The target was a Nif11 domain-containing protein from Pseudomonadota.

Target sequence: MLEKALQRDAESRYFEKEIKKFGEVLMAEPALVEKLDTTPTKSAFIDMYCDLAKERGISFSKSDLLIAVQEQKQGQDWIIPKKVLRMIADRF

Starting minibinder sequence: SRRLESMLRFADYLAEQFGYKEIIEFFKSFIELLMLIEELGSPEEFRKTVRRGIRIFNDVLEQAKGNPEYSELVRLILKEVKALLN

Predicted starting complex, target first:
């Protein structure tokens, strides 16, 4: 019951594709990862993450990102550099 | 918020009363997500996420027809989640 409901919710989610796109940009551009690493707080990290994506035409909200961060902690499959995973773990 | 912290304690109470751990663990995970959005997001994002949760729990409730104990649990959860929009 819950698994089917969550699958239907995941199939309706536009933002997952956008977040995966930006994850691929981060894998290709170490300088962006270094910028993210300069943030001192969860709030600054989330703001910069969304802003850097927006600069590249990749659109998702802070709540979309927070959903993805929480799901990644639960072992969801998506592409993120090891440094970014560490930054998430250090701040969250 | 005090409301969301109280809901976590309510989820623990429901776990003691019902044997359906999966839906209760999801409910707790959902509350924790709302706490993050309350801290880091906007009121609009909070309400949007609450509405997403309501859709998910309504979907579960529709599937739970024919299981009165599970349906009761989901209705109790829905009542708490819907109250967040007041």
């Amino acid at each position: 019951m819950l698994e089917k409901a969550l699958q239907r919710d995941a199939e309706s989610r536009y933002f997952e594709k956008e977040i995966k796109k930006f994850g691929e940009v981060l894998m290709a551009e170490p300088a962006l990862v270094e910028k993210l690493d300069t943030t001192p707080t969860k709030s600054a990290f989330i703001d910069m993450y969304c802003d850097l994506a927006k600069e590249r035409g990749i659109s998702f909200s802070k709540s979309d990102l927070l959903i993805a961060v929480q799901e990644q902690k639960q072992g969801q499959d998506w592409i993120i550099p090891k440094k970014v995973l560490r930054m998430i773990a250090d701040r969250f | 918020s005090r409301r969301l912290e109280s809901m976590l304690r309510f989820a623990d109470y429901l776990a003691e009363q019902f044997g359906y751990k999966e839906i209760i663990e999801f409910f707790k995970s959902f509350i924790e997500l709302l706490m993050l959005i309350e801290e880091l997001g906007s009121p609009e994002e909070f309400r949007k996420t609450v509405r997403r949760g309501i859709r998910i729990f309504n979907d579960v409730l529709e599937q739970a027809k024919g299981n009165p104990e599970y349906s009761e649990l989901v209705r109790l959860i829905l009542k708490e989640v819907k109250a967040l929009l007041n």

All structures and binding changes here were predicted computationally, not measured.

Round 1 changed the binder's phenylalanine 26 to tyrosine, serine 29 to tyrosine, glutamate 39 to tryptophan and lysine 48 to tyrosine. The variant was predicted to associate far less readily than the starting design. On binder helix 2, Phe26 had packed against target Leu2 and Leu6, Ser29 had hydrogen-bonded to target Gln70 and Gln74, and Glu39 had paired with target Lys42. Binder Lys48 had only grazed the target. The variant could not be placed reliably, so its new contacts were unknown.

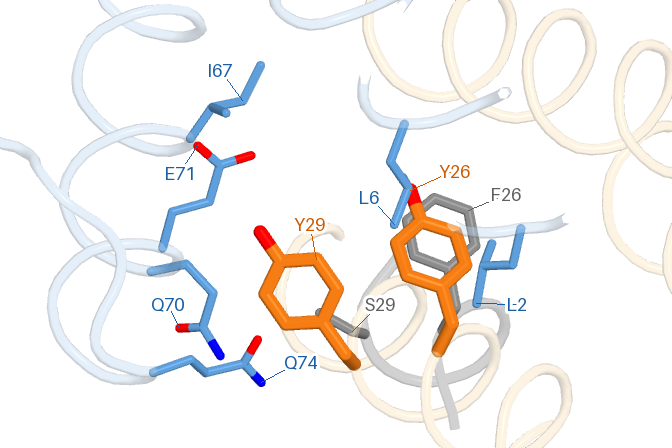
Phenylalanine 26 to tyrosine and serine 29 to tyrosine near target Leu2, Leu6, Gln70 and Gln74, with old side chains gray, new ones orange and target residues blue. In every panel, a dashed line is a polar contact in that particular model; the discussion ignores those that don't recur across predictions.

Round 2 changed leucine 33 and leucine 40 to isoleucine, and glutamate 45 and asparagine 67 to aspartate. The predicted change in binding was a large decrease, with no dependable bound structure. Both binder leucines had rested on target Leu66, while Glu45, on helix 3, had hydrogen-bonded to target Lys62 and Ser63. Binder Asn67 had no lasting contact. The interface substitutions preserved chemical character, suggesting that shape and reach mattered too.

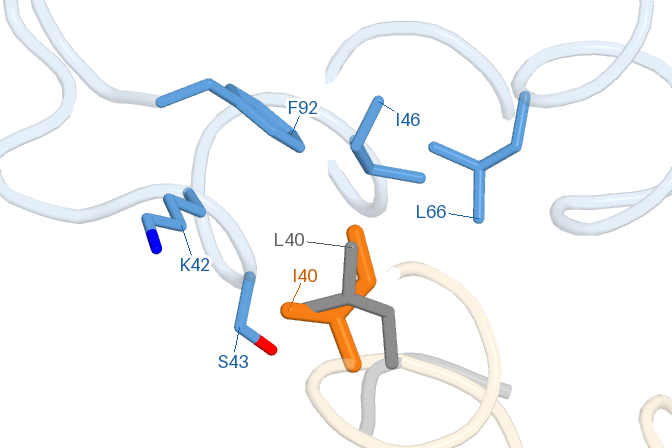
Leucine 40 to isoleucine near target Lys42, Ser43, Leu66 and Phe92.

In round 3, carrying phenylalanine 26 to valine, aspartate 59 to tryptophan and alanine 64 to tryptophan, the binder formed a far weaker predicted interaction than the best design so far. Its placement was uncertain. Valine offered less surface to target Leu2 and Leu6, and tryptophan could not replace the salt bridge from binder Asp59 to target Arg8. Either could have contributed.

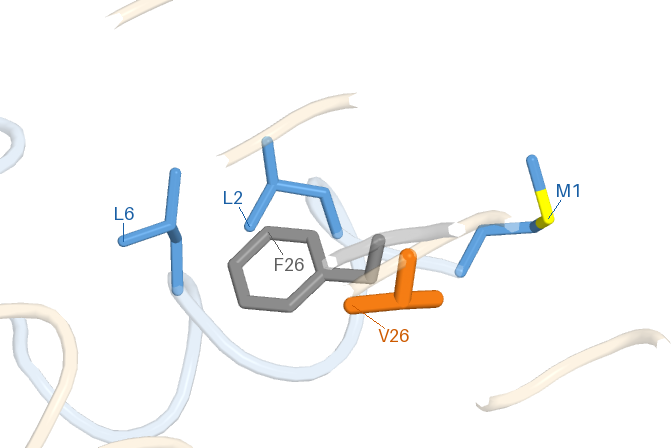
Phenylalanine 26 to valine near target Met1, Leu2 and Leu6.

Round 4 combined serine 29 to leucine, glutamate 45 to tryptophan, arginine 52 to asparagine and isoleucine 56 to arginine. The set was a large predicted loss for binding and gave no trustworthy complex. On binder helix 3, Arg52 had formed a salt bridge with target Asp9, and Ile56 had packed against target Leu6 and Asp9. Both were replaced along with hydrogen-bonding side chains, so no single cause stood out.

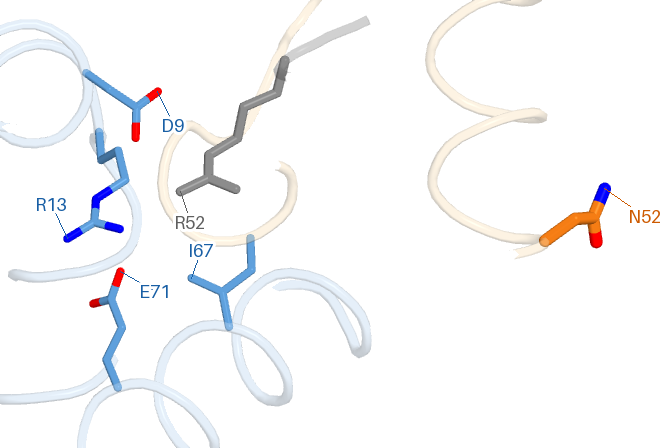
Arginine 52 to asparagine, overlaid on the earlier design's pose, near target Asp9, Arg13, Ile67 and Glu71.

Round 5 changed glutamate 22 to aspartate, on helix 2. The variant was expected to associate about as readily as the best design so far. The shorter acid still lay against target Leu2, although binder Ile23 lost its contact there. Length seemed to matter little at this position, and the substitution was not kept.

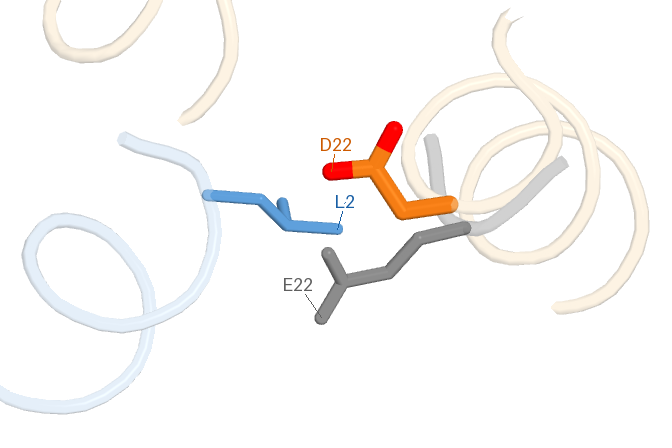
Glutamate 22 to aspartate beside target Leu2.

Round 6 changed glutamate 22 to lysine, leucine 36 to phenylalanine, leucine 40 to valine and aspartate 59 to asparagine. Computed binding decreased sharply, and no reliable arrangement emerged. Binder Leu40 had sat among target Lys42, Ser43, Leu66 and Phe92, a site that valine might fill poorly. Asparagine also removed the charge that had paired with target Arg8.

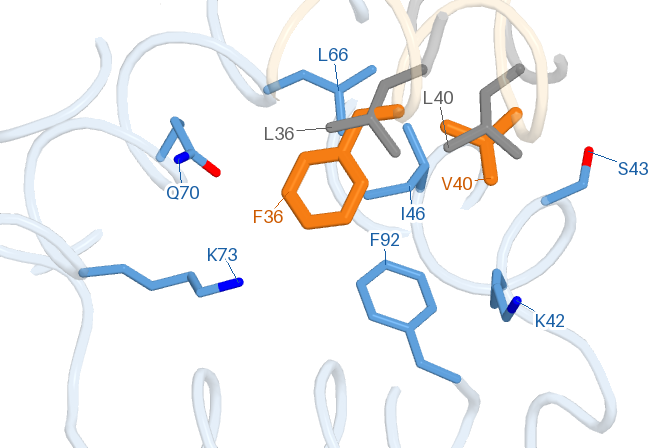
Leucine 40 to valine and leucine 36 to phenylalanine near target Lys42, Leu66 and Phe92.

In round 7, with phenylalanine 26 to tyrosine, leucine 33 to isoleucine, leucine 36 to serine and glutamine 63 to aspartate, the modelled interaction was weaker than that of the best design so far. Binder Tyr26 still covered target Leu2 and Leu6, but Ile33 exchanged target Leu66 for Gln70. Binder position 63 traded a hydrogen bond to the backbone of target Met1 for a salt bridge with target Arg8. Target Gln70 bonded to binder Glu32 in place of Ser29. The new contacts apparently did not repay the losses.

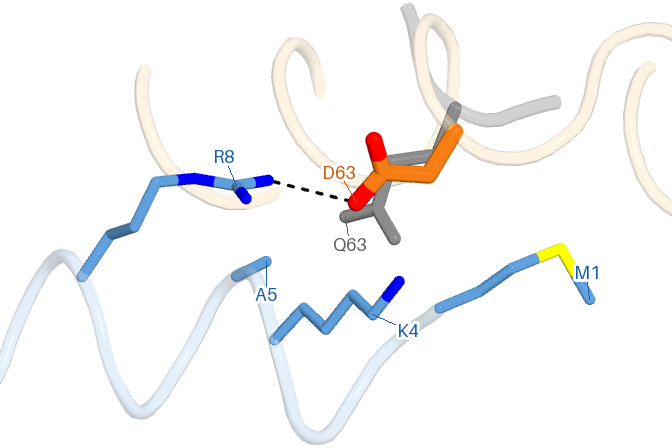
Glutamine 63 to aspartate near target Met1, Lys4, Ala5 and Arg8.

Round 8 brought phenylalanine 26 to tyrosine, glutamate 45 to glutamine and arginine 52 to tyrosine. Together they were a heavy loss for predicted binding, leaving the binder's position unresolved. Tyrosine could not form the salt bridge to target Asp9, and neutral glutamine may have been a poorer partner for the backbone of target Lys62 and Ser63.

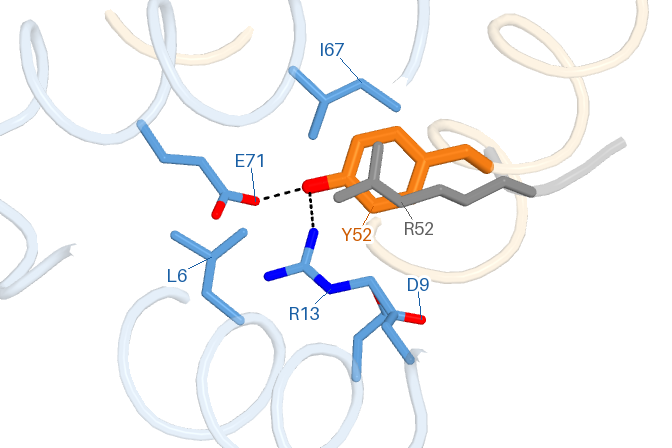
Arginine 52 to tyrosine near target Asp9, Arg13 and Ile67.

Round 9 changed leucine 33 to tyrosine, leucine 36 to phenylalanine, glutamate 45 to tyrosine and aspartate 59 to asparagine. The variant was predicted to associate far less readily than the best design so far. Crowding near target Leu66 was one possible cause, and removal of the acids facing target Ser63 and Arg8 another, but there was no credible complex to inspect.

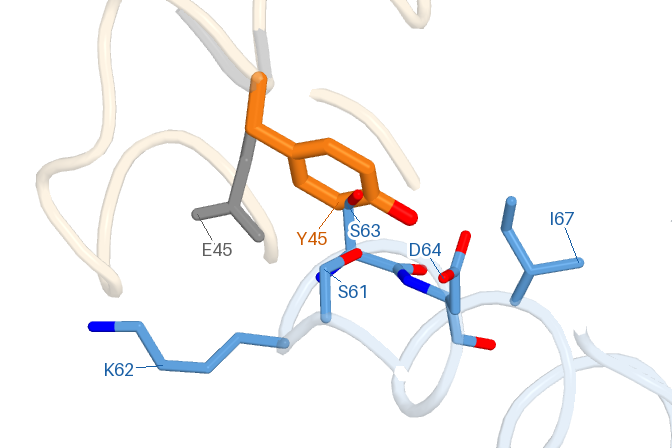
Glutamate 45 to tyrosine, overlaid on the earlier design's pose, near target Ser61, Lys62 and Ser63.

Round 10 changed tyrosine 70 to phenylalanine, on helix 4. Predicted binding was essentially unchanged. Either ring packed against target Met1, so the hydroxyl appeared dispensable in this setting. The starting design remained the best so far.

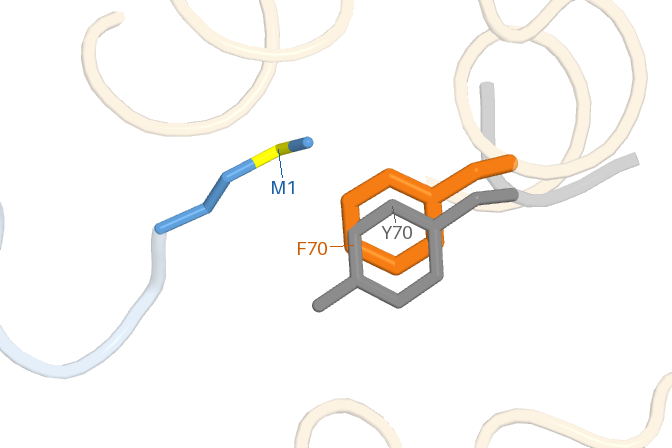
Tyrosine 70 to phenylalanine beside target Met1.

Carrying leucine 36 to arginine in round 11, the binder made a weaker predicted interaction than the best design so far. Like leucine, the arginine on helix 2 only brushed target Leu66 and Phe92. Elsewhere, binder Ser29 gained a hydrogen bond to target Gln70, and binder Glu45 lost one to target Ser63. The local contacts did not explain the decline.

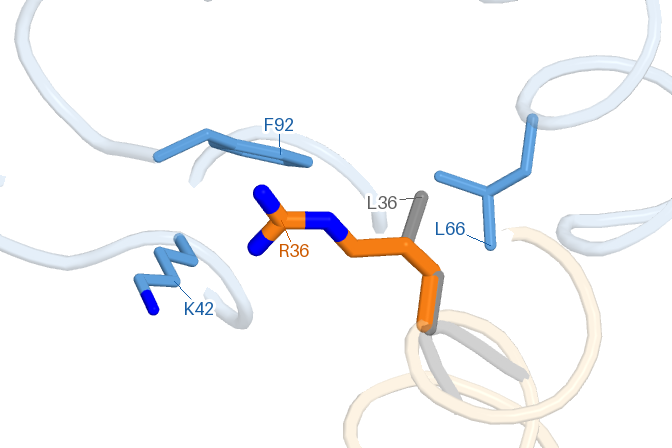
Leucine 36 to arginine near target Lys42, Leu66 and Phe92.

Round 12 combined glutamate 22 to aspartate, phenylalanine 26 to methionine and leucine 33 to serine. This was a large computed loss for binding, without a settled complex. Since the aspartate had been neutral alone, suspicion fell on the other substitutions, which replaced the ring on target Leu2 and Leu6 and the nonpolar cover over target Leu66 and Ile67.

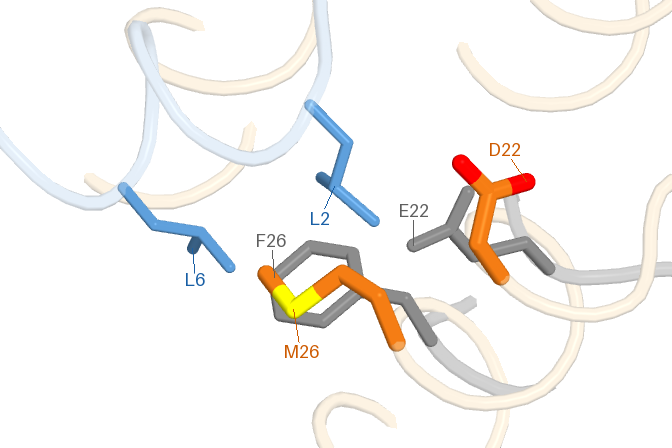
Phenylalanine 26 to methionine and glutamate 22 to aspartate near target Leu2 and Leu6.

Round 13 changed phenylalanine 26 to leucine, leucine 40 to threonine and valine 60 to leucine. The variant was expected to associate much less readily than the best design so far, and could not be positioned with confidence. Binder Phe26 and Val60 had both touched target Leu2, so that packing may have suffered, while threonine was smaller and more polar than the leucine facing target Leu66 and Phe92.

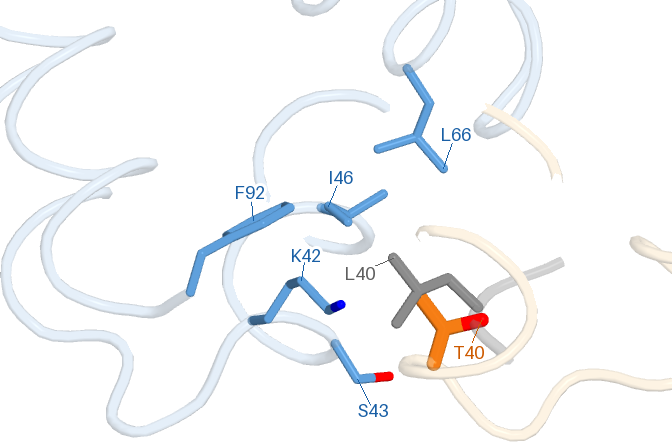
Leucine 40 to threonine near target Lys42, Ser43, Leu66 and Phe92.

Round 14 changed only leucine 33 to tyrosine. The result was a large decrease in predicted binding, with no reliable placement. Leucine had packed from binder helix 2 against target Leu66 and Ile67, and a larger ring with a polar tip probably fitted that nonpolar surface badly. This substitution alone could have accounted for round 9.

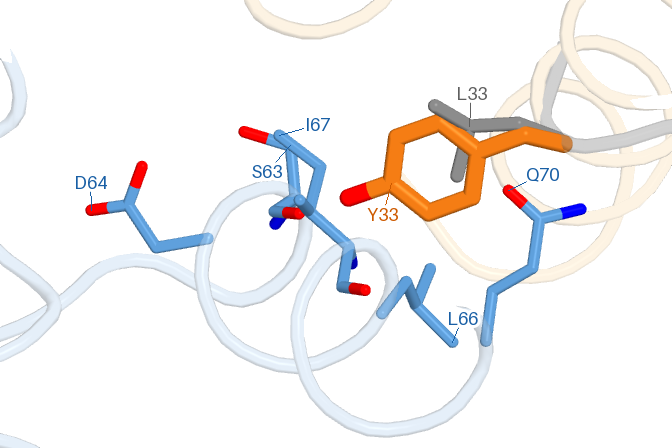
Leucine 33 to tyrosine, overlaid on the earlier design's pose, near target Leu66, Ile67 and Gln70.

In round 15, carrying leucine 36 to arginine, glycine 41 to alanine and alanine 64 to serine, the binder formed a far stronger predicted interaction than the best design so far. In the binder's loops, Ser64 packed against target Met1, which alanine had only grazed, while position 41 still just brushed target Lys62. Binder Arg36 lay near the like charge of target Lys73. These contacts hardly explained so large a gain. Because arginine alone had hurt, the benefit presumably depended on one or both loop substitutions. All three were carried forward.

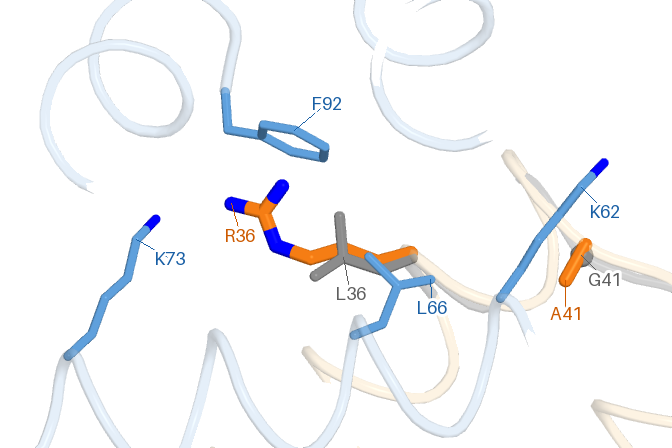
Leucine 36 to arginine and glycine 41 to alanine near target Lys62, Leu66, Lys73 and Phe92.

In round 16, phenylalanine 30 to glutamine was a predicted gain for binding. The ring on helix 2 had made no steady target contact, whereas glutamine lightly touched target Gln70. A polar side chain may have suited that neighbor better, although the contact was slight and binder Glu39 lost its salt bridge to target Lys42. The substitution was kept.

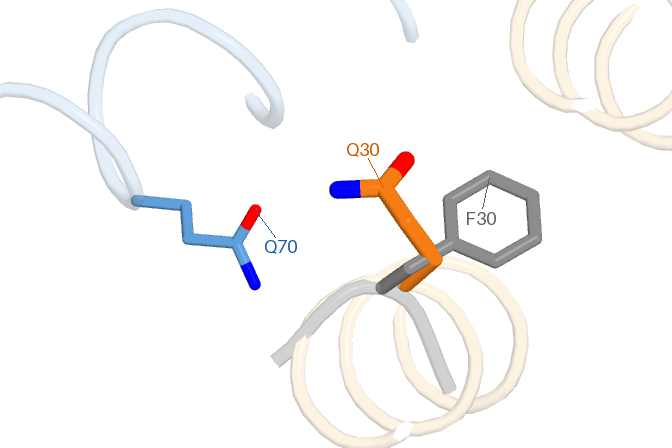
Phenylalanine 30 to glutamine beside target Gln70.

Round 17 changed glutamate 25 to lysine, threonine 49 to asparagine, valine 60 to alanine and glutamine 63 to serine. The variant was predicted to associate more readily than the best design so far, and replaced it. On binder helix 3, Asn49 hydrogen-bonded to target Ser63, which threonine had scarcely reached. Binder Ala60 and Ser63 packed less against target Met1, though the serine kept the bond to its backbone. Their smaller size may have allowed the new hydrogen bond from binder Tyr70 to the backbone of target Leu2. Binder Lys25 made no lasting contact, and some contacts disappeared, including that of binder Ile37 with target Leu66. No substitution could be credited individually.

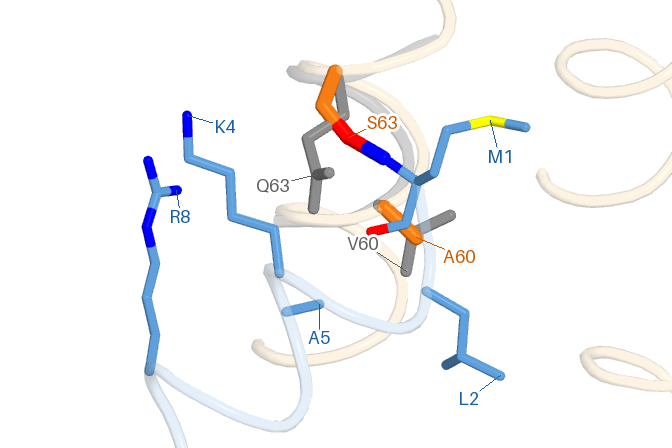
Glutamine 63 to serine and valine 60 to alanine near target Met1, Leu2 and Ala5.

Round 18 changed glutamate 45 to alanine. Computed binding decreased greatly. Glutamate had hydrogen-bonded to target Ser61 and Ser63 and to the backbone of target Lys62 and Ser63, whereas alanine merely grazed the site. Binder Lys48 also lost a salt bridge with target Asp64, and binder Asn49 its bond to target Ser63. The carboxylate seemed to anchor this whole polar network, and glutamate was retained.

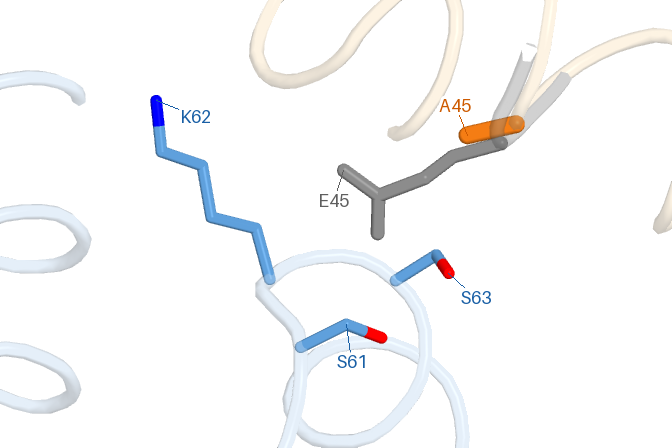
Glutamate 45 to alanine near target Ser61, Lys62 and Ser63.

In round 19, with leucine 33 to isoleucine, arginine 36 to glutamate and arginine 51 to glutamate, the modelled interaction was far weaker than that of the best design so far. Binder Ile33 kept target Leu66 and Ile67 and added Gln70, but binder Arg52 lost its packing against target Ile67. Binder Arg36 had by then rested on target Phe92, a contact that glutamate gave up, while position 51 had no steady contact either way. Removing the like charge near target Lys73 did not rescue the set.

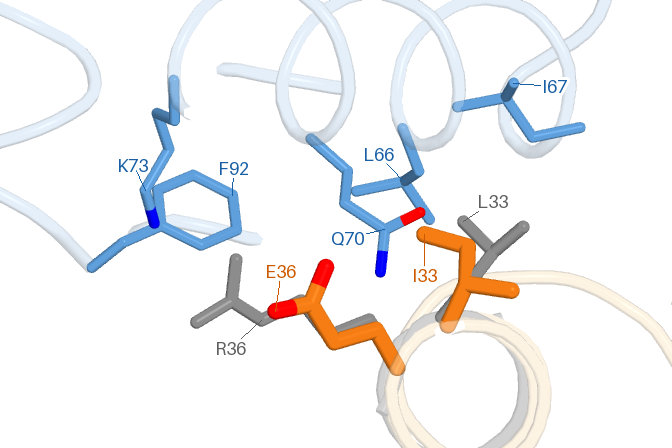
Leucine 33 to isoleucine and arginine 36 to glutamate near target Leu66, Ile67, Lys73 and Phe92.

The best design overall came from round 17 and carried the substitutions of rounds 15, 16 and 17. It was predicted to bind far better than the start, through a confidently modelled interface.

Final sequence: SRRLESMLRFADYLAEQFGYKEIIKFFKSQIELLMRIEELASPEEFRKNVRRGIRIFNDALESSKGNPEYSELVRLILKEVKALLN

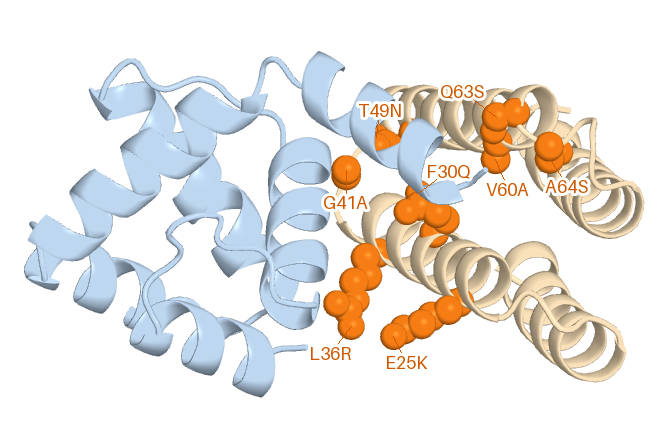
The final complex, with the target pale blue, the binder pale orange and side chains that differ from the start as orange spheres.

The predictions favored a binder that joined nonpolar packing from helix 2 to polar contacts from helix 3. Single substitutions gave the clearest support to glutamate at binder position 45, bonded to target Ser61 through Ser63, and leucine at 33, against target Leu66 and Ile67. Combined substitutions suggested, less directly, keeping phenylalanine at 26 for target Leu2 and Leu6, leucine at 40 for target Leu66 and Phe92, arginine at 52 for target Asp9, and aspartate at 59 for target Arg8.

Around that core, the predictions favored binder Gln30 and, only as groups, Arg36 with Ala41 and Ser64, and Lys25 with Asn49, Ala60 and Ser63. Conservative substitutions at 22 and 70 were tolerated in the starting design. The changes to avoid, by these predictions, were tyrosine at 33, removal of the carboxylate at 45, arginine at 36 on its own, and replacement of several core side chains at once, even with similar ones.